# Nanobody design review: glyoxalase-related protein domain-containing protein

The target is a glyoxalase-related protein domain-containing protein from Alphaproteobacteria.

Target sequence, possibly a single domain: MHTFMDAKLMAKLLRQALAERGIDVSHAGCLELVARQFGLANWNILSARIEANAQPDSVPRHWTRAGRSLEKYRTGVDQAQSAAWIQSQPQTNQQTTESDFCTLMQSFGAASYRGKKLRLSAELKSVDVAGGLTIWLRVDGPAGSIRFENLESFSQDGPISSNTDWVGREIVLEVPEEALSVHYGFYLKGRGKGLARAMVLEEVPSTTPLSAGKGRRLDGPTNLRFDL

Starting nanobody (VHH), numbered sequentially along the chain: QVQLQESGGGLVQAGGSLRLTCALSERDFSILVMGWFRQPPGKEREFVASLYRFSGITHYTDSVKGRFTISRDNAENTLYLQMNSLKTEDTAVYYCAAIGIFGSFRNQKDYYWGQGTQVTVSS

Here is the predicted structure of the unmutated complex.
Amino acid sequence: MHTFMDAKLMAKLLRQALAERGIDVSHAGCLELVARQFGLANWNILSARIEANAQPDSVPRHWTRAGRSLEKYRTGVDQAQSAAWIQSQPQTNQQTTESDFCTLMQSFGAASYRGKKLRLSAELKSVDVAGGLTIWLRVDGPAGSIRFENLESFSQDGPISSNTDWVGREIVLEVPEEALSVHYGFYLKGRGKGLARAMVLEEVPSTTPLSAGKGRRLDGPTNLRFDL
Amino acid sequence: QVQLQESGGGLVQAGGSLRLTCALSERDFSILVMGWFRQPPGKEREFVASLYRFSGITHYTDSVKGRFTISRDNAENTLYLQMNSLKTEDTAVYYCAAIGIFGSFRNQKDYYWGQGTQVTVSS
């Protein structure tokens, strides 16, 4: 599917091609013809749809949009799927880098959950995701984060990428007695579109296995001398 | 990438007030928590107050509750600590800190500190 910049280029090229055949159509006329090729009545409608896709309609109610290079992202709600989404914006002169990300998140006080375990679960769907799409859960104390999980170190059931239809993901963390706040959400790293639905944060039994018990990738080389 | 610069420290008599300011070098929406820590003479650095950027949730250590207020400006470029009813035990180097959304013990890049500002409370 073409972007707004592609549509203007299409109109310019269309005008060139028509002129080569002795047909004189204005640039504005070619813009209208391109809109008709997209199945729309006129250029104002096509331009408005392209601009709406490039600018977020809404942040889901009671959620917060945060991250790095947020101008490269849009967010919204897919009402038909009951899903929130995050999408990178295509721009001609900017590319999404590996450090760029956008999250939708919520926060609350930890008081009711101290000494307990929490499970965050969601269904995730990725469309053309290069960097990764995942949920995250963070428990903070006075000196900052005391528990954090984003599945990035998992060898299985970690972040999803490329094109993946709805899959479940979950995080189980303790809430220590010193906890002050809990923060959670889902994020998209790099380019693509990520969707989340069926998000649940719930207290679970103390016997529930912690997510830290799953396999993990190393952050880098370690124990290269085989003496640990 | 984000740099923090404290100001507003100084010498004040017990019972007095000071307002500490922390300027962020740039607007970075990946920062989740901003806060103040202090290091009293001969002691380890300790938590004073924190503010969660998007929720507005605040936390205070018990010894400063009711006396200190953490806040920020509308542009979210500046963090404040209003310190009232100062006591000699509040004497310390005060540090501004910021922690990113993915901040952890292994991700030092998302855990930022200022250079500190001296607060001295005389009797």

All structures here, and all judgments of whether a swap strengthens, weakens or preserves binding, are computed rather than measured.

## D28G

For D28G, predicted binding to the target is far lower than for the starting design. Asp28 in the binder's CDR1 only grazes target Gly67 and Arg68, yet the glycine candidate cannot be placed reliably. Glycine may loosen the loop, and it removes a negative charge near the arginine.

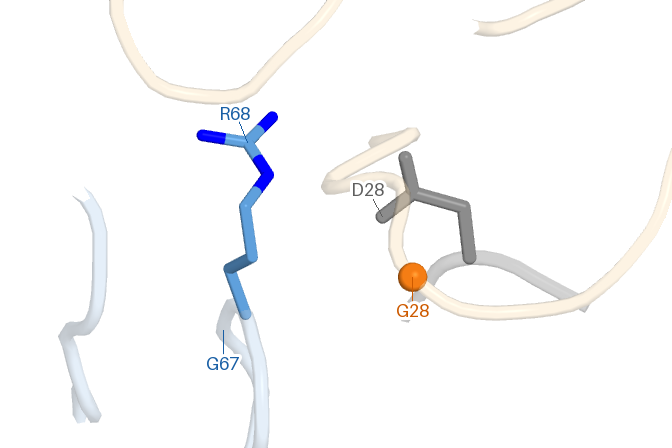
D28G overlaid on the earlier pose, with the old side chain in gray, the new residue in orange and target Gly67 and Arg68 in blue. The close-ups each come from a single predicted structure, whose polar contacts are dashed; the text counts only contacts that most of the models share.

## F102W

Variant F102W has lower predicted affinity than the starting design, which remains the current lead. Phe102 in CDR3 nestles against the aromatic rings of target Phe101, Phe148 and Tyr187. Tryptophan yields no dependable pose, perhaps because its larger ring fits this patch poorly.

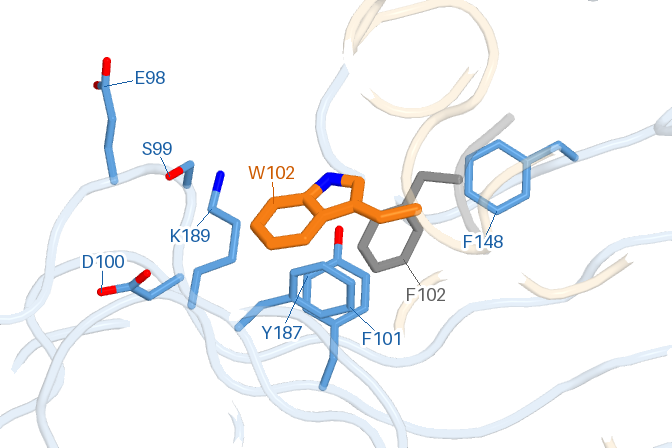
F102W with target residues including Phe101, Phe148 and Tyr187.

## F29D

For the F29D variant, predicted affinity improves, and it becomes the current lead. Asp29 in CDR1 preserves the phenylalanine's backbone hydrogen bond with target Gly67 and its contact with target Leu70, while neighbouring binder Asp28 gains a salt bridge to target Arg68. The ring appears dispensable, and a more acidic loop plausibly suits the arginine.

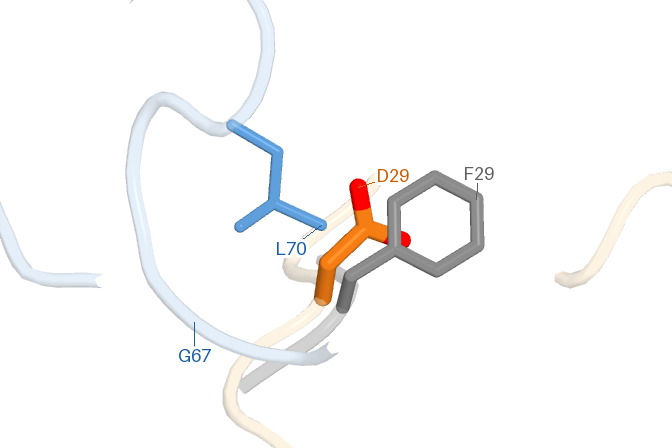
F29D with target Gly67 and Leu70.

## I99P

For I99P, computed binding is lower than for the current lead. Ile99 in CDR3 lightly brushes target Arg138, Ala143 and Gly144. Proline holds no lasting contact, and the binder shifts on the target. Its constrained backbone may distort the adjoining CDR3 residues, which hydrogen bond to target Arg138.

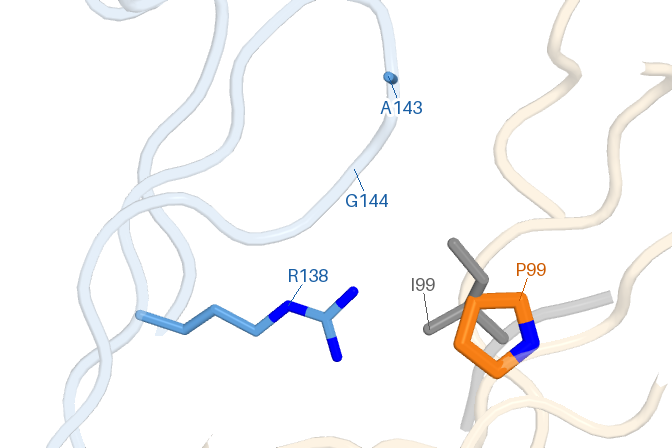
I99P with target Arg138, Ala143 and Gly144.

## S30H+S104Q

Variant S30H+S104Q falls below the current lead in predicted affinity. In CDR1, His30 retains the serine's hydrogen bonds to target Gly67 and Arg68 and still rests against target Phe101. In CDR3, Gln104 loses a faint contact with target Ser145. These small differences do not explain the decline, and neither swap can be singled out.

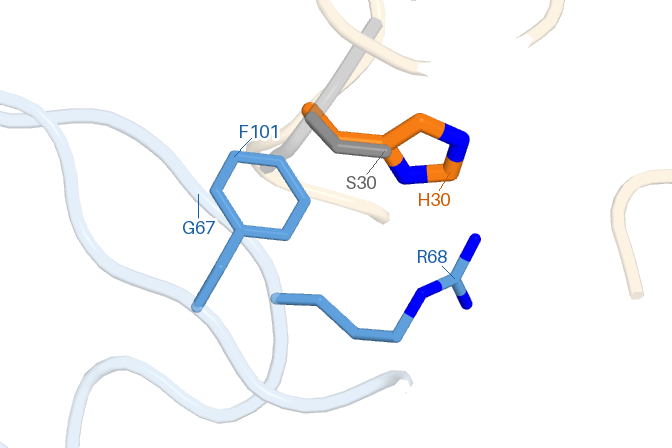
S30H with target Gly67, Arg68 and Phe101.

## T58I

For the T58I variant, modelled affinity holds about steady. Neither threonine nor isoleucine at this CDR2 position engages the target consistently. Adjacent binder Ile57 picks up a contact with target Phe108 without evident benefit, and the swap is not carried forward.

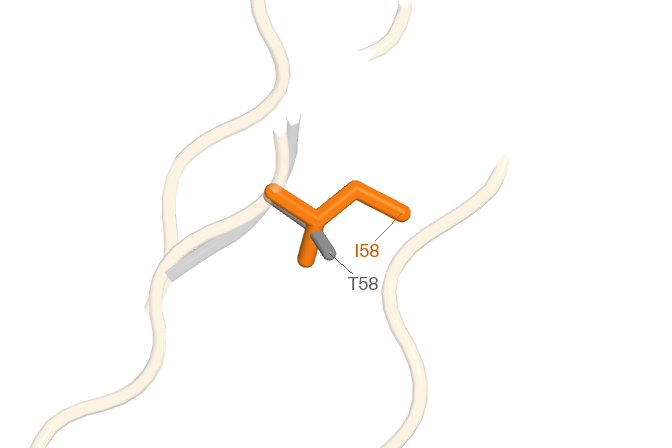
T58I, with no target residue near enough to show.

## D29N

For D29N, expected binding is far lower than for the current lead. Asn29 keeps the backbone bond to target Gly67 and adds a hydrogen bond to the backbone of target Arg65, but leaves target Leu70.

Its CDR1 neighbours also rearrange. Asp28 trades its salt bridge with target Arg68 for simple packing, bonds to the backbone of target Ser69, and approaches the like charge of target Glu71. Binder Ser30 loses its hold on target Arg68 and Phe101. Because asparagine resembles aspartate in size, the negative charge probably helps keep this loop seated.

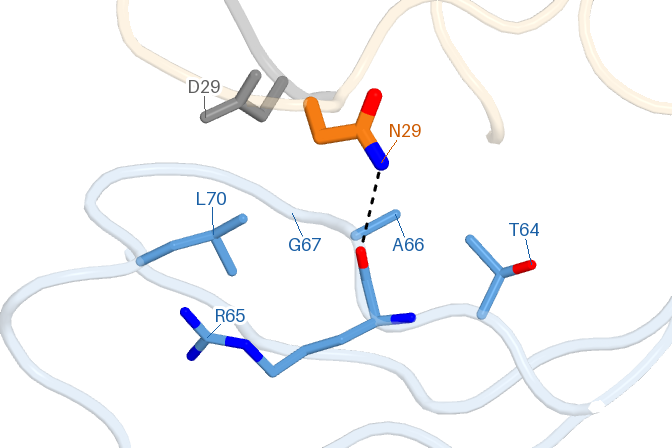
D29N with target Thr64, Arg65, Ala66, Gly67 and Leu70.

## G100I

Variant G100I has predicted affinity similar to the current lead's and is not kept. This CDR3 position hydrogen bonds to target Arg138 through its backbone, which isoleucine can do as well as glycine. The added side chain seems tolerated but makes no new contact.

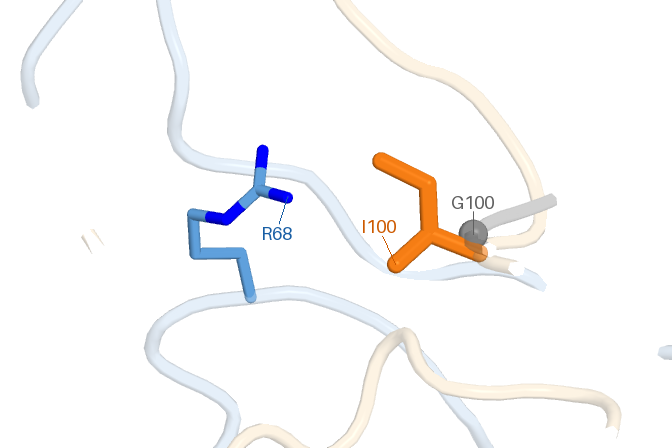
G100I with target Arg68.

## S30Q+H59K

For the S30Q+H59K variant, computed affinity declines sharply. In the current lead, Ser30 hydrogen bonds to target Gly67 and Arg68, and His59 in CDR2 lies against target Leu180. Glutamine might crowd the first site, or charged lysine might suit the leucine poorly, but the candidate's pose is too uncertain to show either.

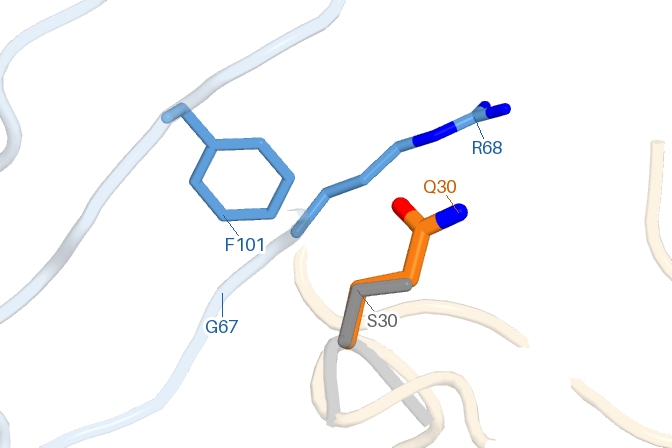
S30Q with target Gly67, Arg68 and Phe101.

## D29S+S30A

For D29S+S30A, predicted binding is lower than for the current lead. Both CDR1 positions keep their backbone bonds to target Gly67 and their packing, and binder Ile57 gains contact with target Phe108. However, Ala30 lacks a hydroxyl and no longer bonds to target Arg68, while binder Ser29 carries no charge. Either loss could account for the result.

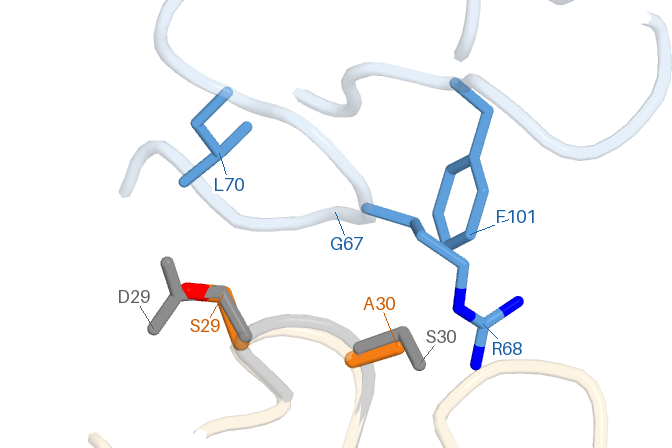
D29S+S30A with target Gly67, Arg68, Leu70 and Phe101.

## F54Y+I99E

Variant F54Y+I99E has higher predicted affinity and becomes the current lead, with F29D retained. Where Ile99 only skimmed the surface, Glu99 in CDR3 lies against target Arg138, forms a salt bridge with it, and hydrogen bonds to both the backbone and side chain of target Ser145. Binder Phe105 also settles onto target Ser145, Ile146 and Arg147.

In CDR2, Tyr54 keeps the phenylalanine's contacts with target Thr64 and Ala66 but loses target Met105. A carboxylate suits an arginine and a serine well, so Glu99 is a plausible source of the gain, although no candidate separates the two swaps.

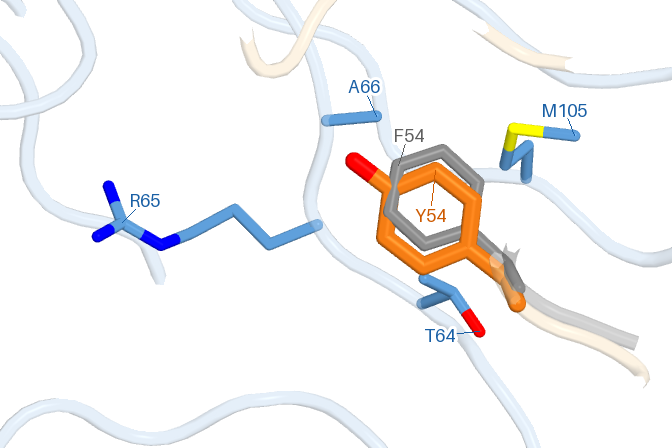
F54Y with target Thr64, Arg65, Ala66 and Met105.

## F102L

For the F102L variant, predicted affinity is essentially unchanged, and the current lead stands. Leu102 in CDR3 still meets target Phe101 and Tyr187 but not Phe148. Meanwhile, binder Ser30 gains packing against target Arg68, and binder Ile101 against target Ala66. Taken with F102W, this suggests that moderate hydrophobic bulk matters more here than an aromatic ring.

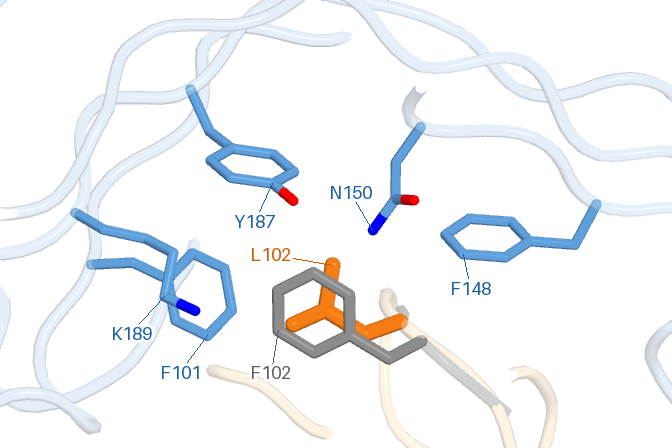
F102L with target residues including Phe101, Phe148 and Tyr187.

## G103L+F105W

For G103L+F105W, both in CDR3, modelled binding is lower than for the current lead. Gly103 only grazes target Arg138 and Ser145, whereas its leucine replacement reaches target Phe148. Binder Phe105 lies along target Ser145 through Phe148, but tryptophan finds no stable contact.

Binder Glu99 also loses a hydrogen bond to target Ser145, binder Ile101 leaves target Phe101, and binder Arg106 loses its salt bridge to target Glu149. New packing of binder Ser30 against target Arg68 does not appear to compensate. Extra bulk at either position may unsettle the loop.

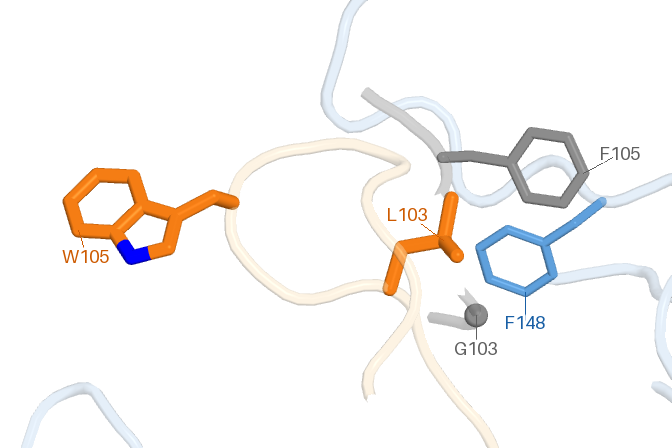
G103L+F105W with target Phe148, the earlier binder overlaid on the new pose.

## R106Y

Variant R106Y roughly matches the current lead in computed affinity and is not kept. Arg106 in CDR3 forms a salt bridge with target Glu149 but sits near the positive charge of target Arg216. Tyrosine instead leans on target Phe148 and Arg217. Giving up both an attraction and a repulsion for new packing may be an even trade.

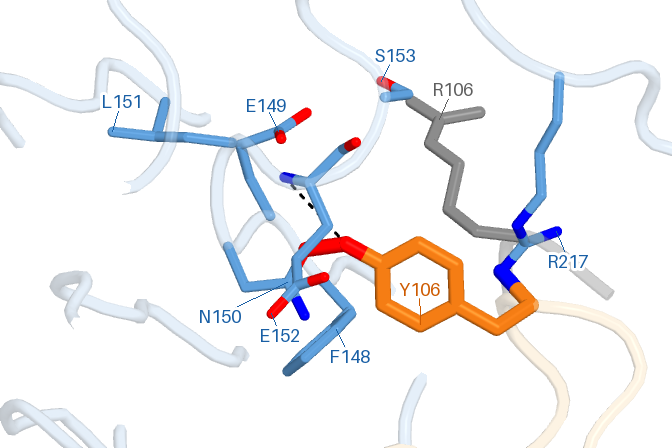
R106Y with target residues including Phe148, Glu149 and Arg217.

## E99I+F105W

For the E99I+F105W variant, predicted affinity drops far below the current lead's. Restoring Ile99 in CDR3 removes the salt bridge to target Arg138 and the hydrogen bonds to target Ser145. Binder Trp105 sits on target Ala143 and Gly144, away from the stretch that phenylalanine covers. Binder Arg106 and Asp110 lose their salt bridges to target Glu149 and Arg68, respectively. This fits an important role for binder Glu99, although the tryptophan may share responsibility.

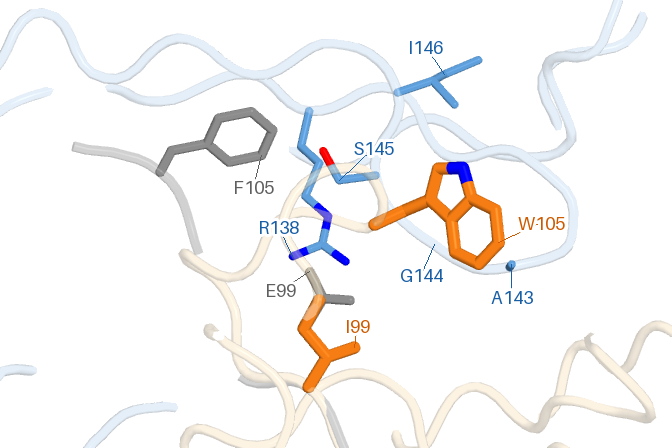
E99I+F105W with target Arg138 and Ala143 through Ile146, the earlier binder overlaid on the new pose.

## F29D+F54Y+I99E

The best design overall carries F29D+F54Y+I99E. Its predicted binding is far better than the starting design's, and its interface is modelled with confidence.

Final sequence: QVQLQESGGGLVQAGGSLRLTCALSERDDSILVMGWFRQPPGKEREFVASLYRYSGITHYTDSVKGRFTISRDNAENTLYLQMNSLKTEDTAVYYCAAEGIFGSFRNQKDYYWGQGTQVTVSS

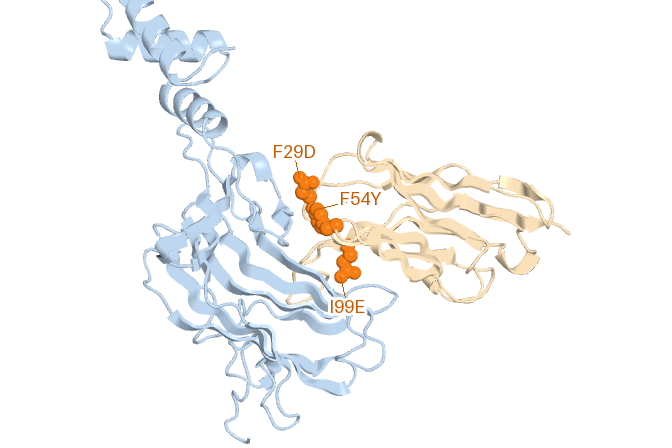
The whole complex, with the target in pale blue, the binder in pale orange and the F29D+F54Y+I99E side chains as orange spheres.

## What the predictions favor

The predictions favor acidic binder residues around target Arg68 and Arg138. Binder Asp28 and Asp110 pair with the former, and binder Glu99 with the latter. In CDR1, positions 29 and 30 bond to the backbone of target Gly67, with aspartate and serine the best combination tried.

In CDR3, the models favor medium-sized hydrophobic side chains: Ile101 against target Phe101 and Trp136, phenylalanine or leucine at binder position 102 against target Tyr187, and binder Phe105 along target Ser145 through Phe148. Binder Tyr54 supplies a ring over target Thr64 and Ala66. Binder Leu32, Phe37, Phe47 and Tyr52 also carry contacts but remain untested, while positions 58, 100 and 106 each tolerate the one swap tried.

The single swaps to avoid are D28G, D29N, I99P and F102W. Replacing binder Ser30 or introducing Trp105 also accompanies weaker predicted binding each time, though always alongside another swap.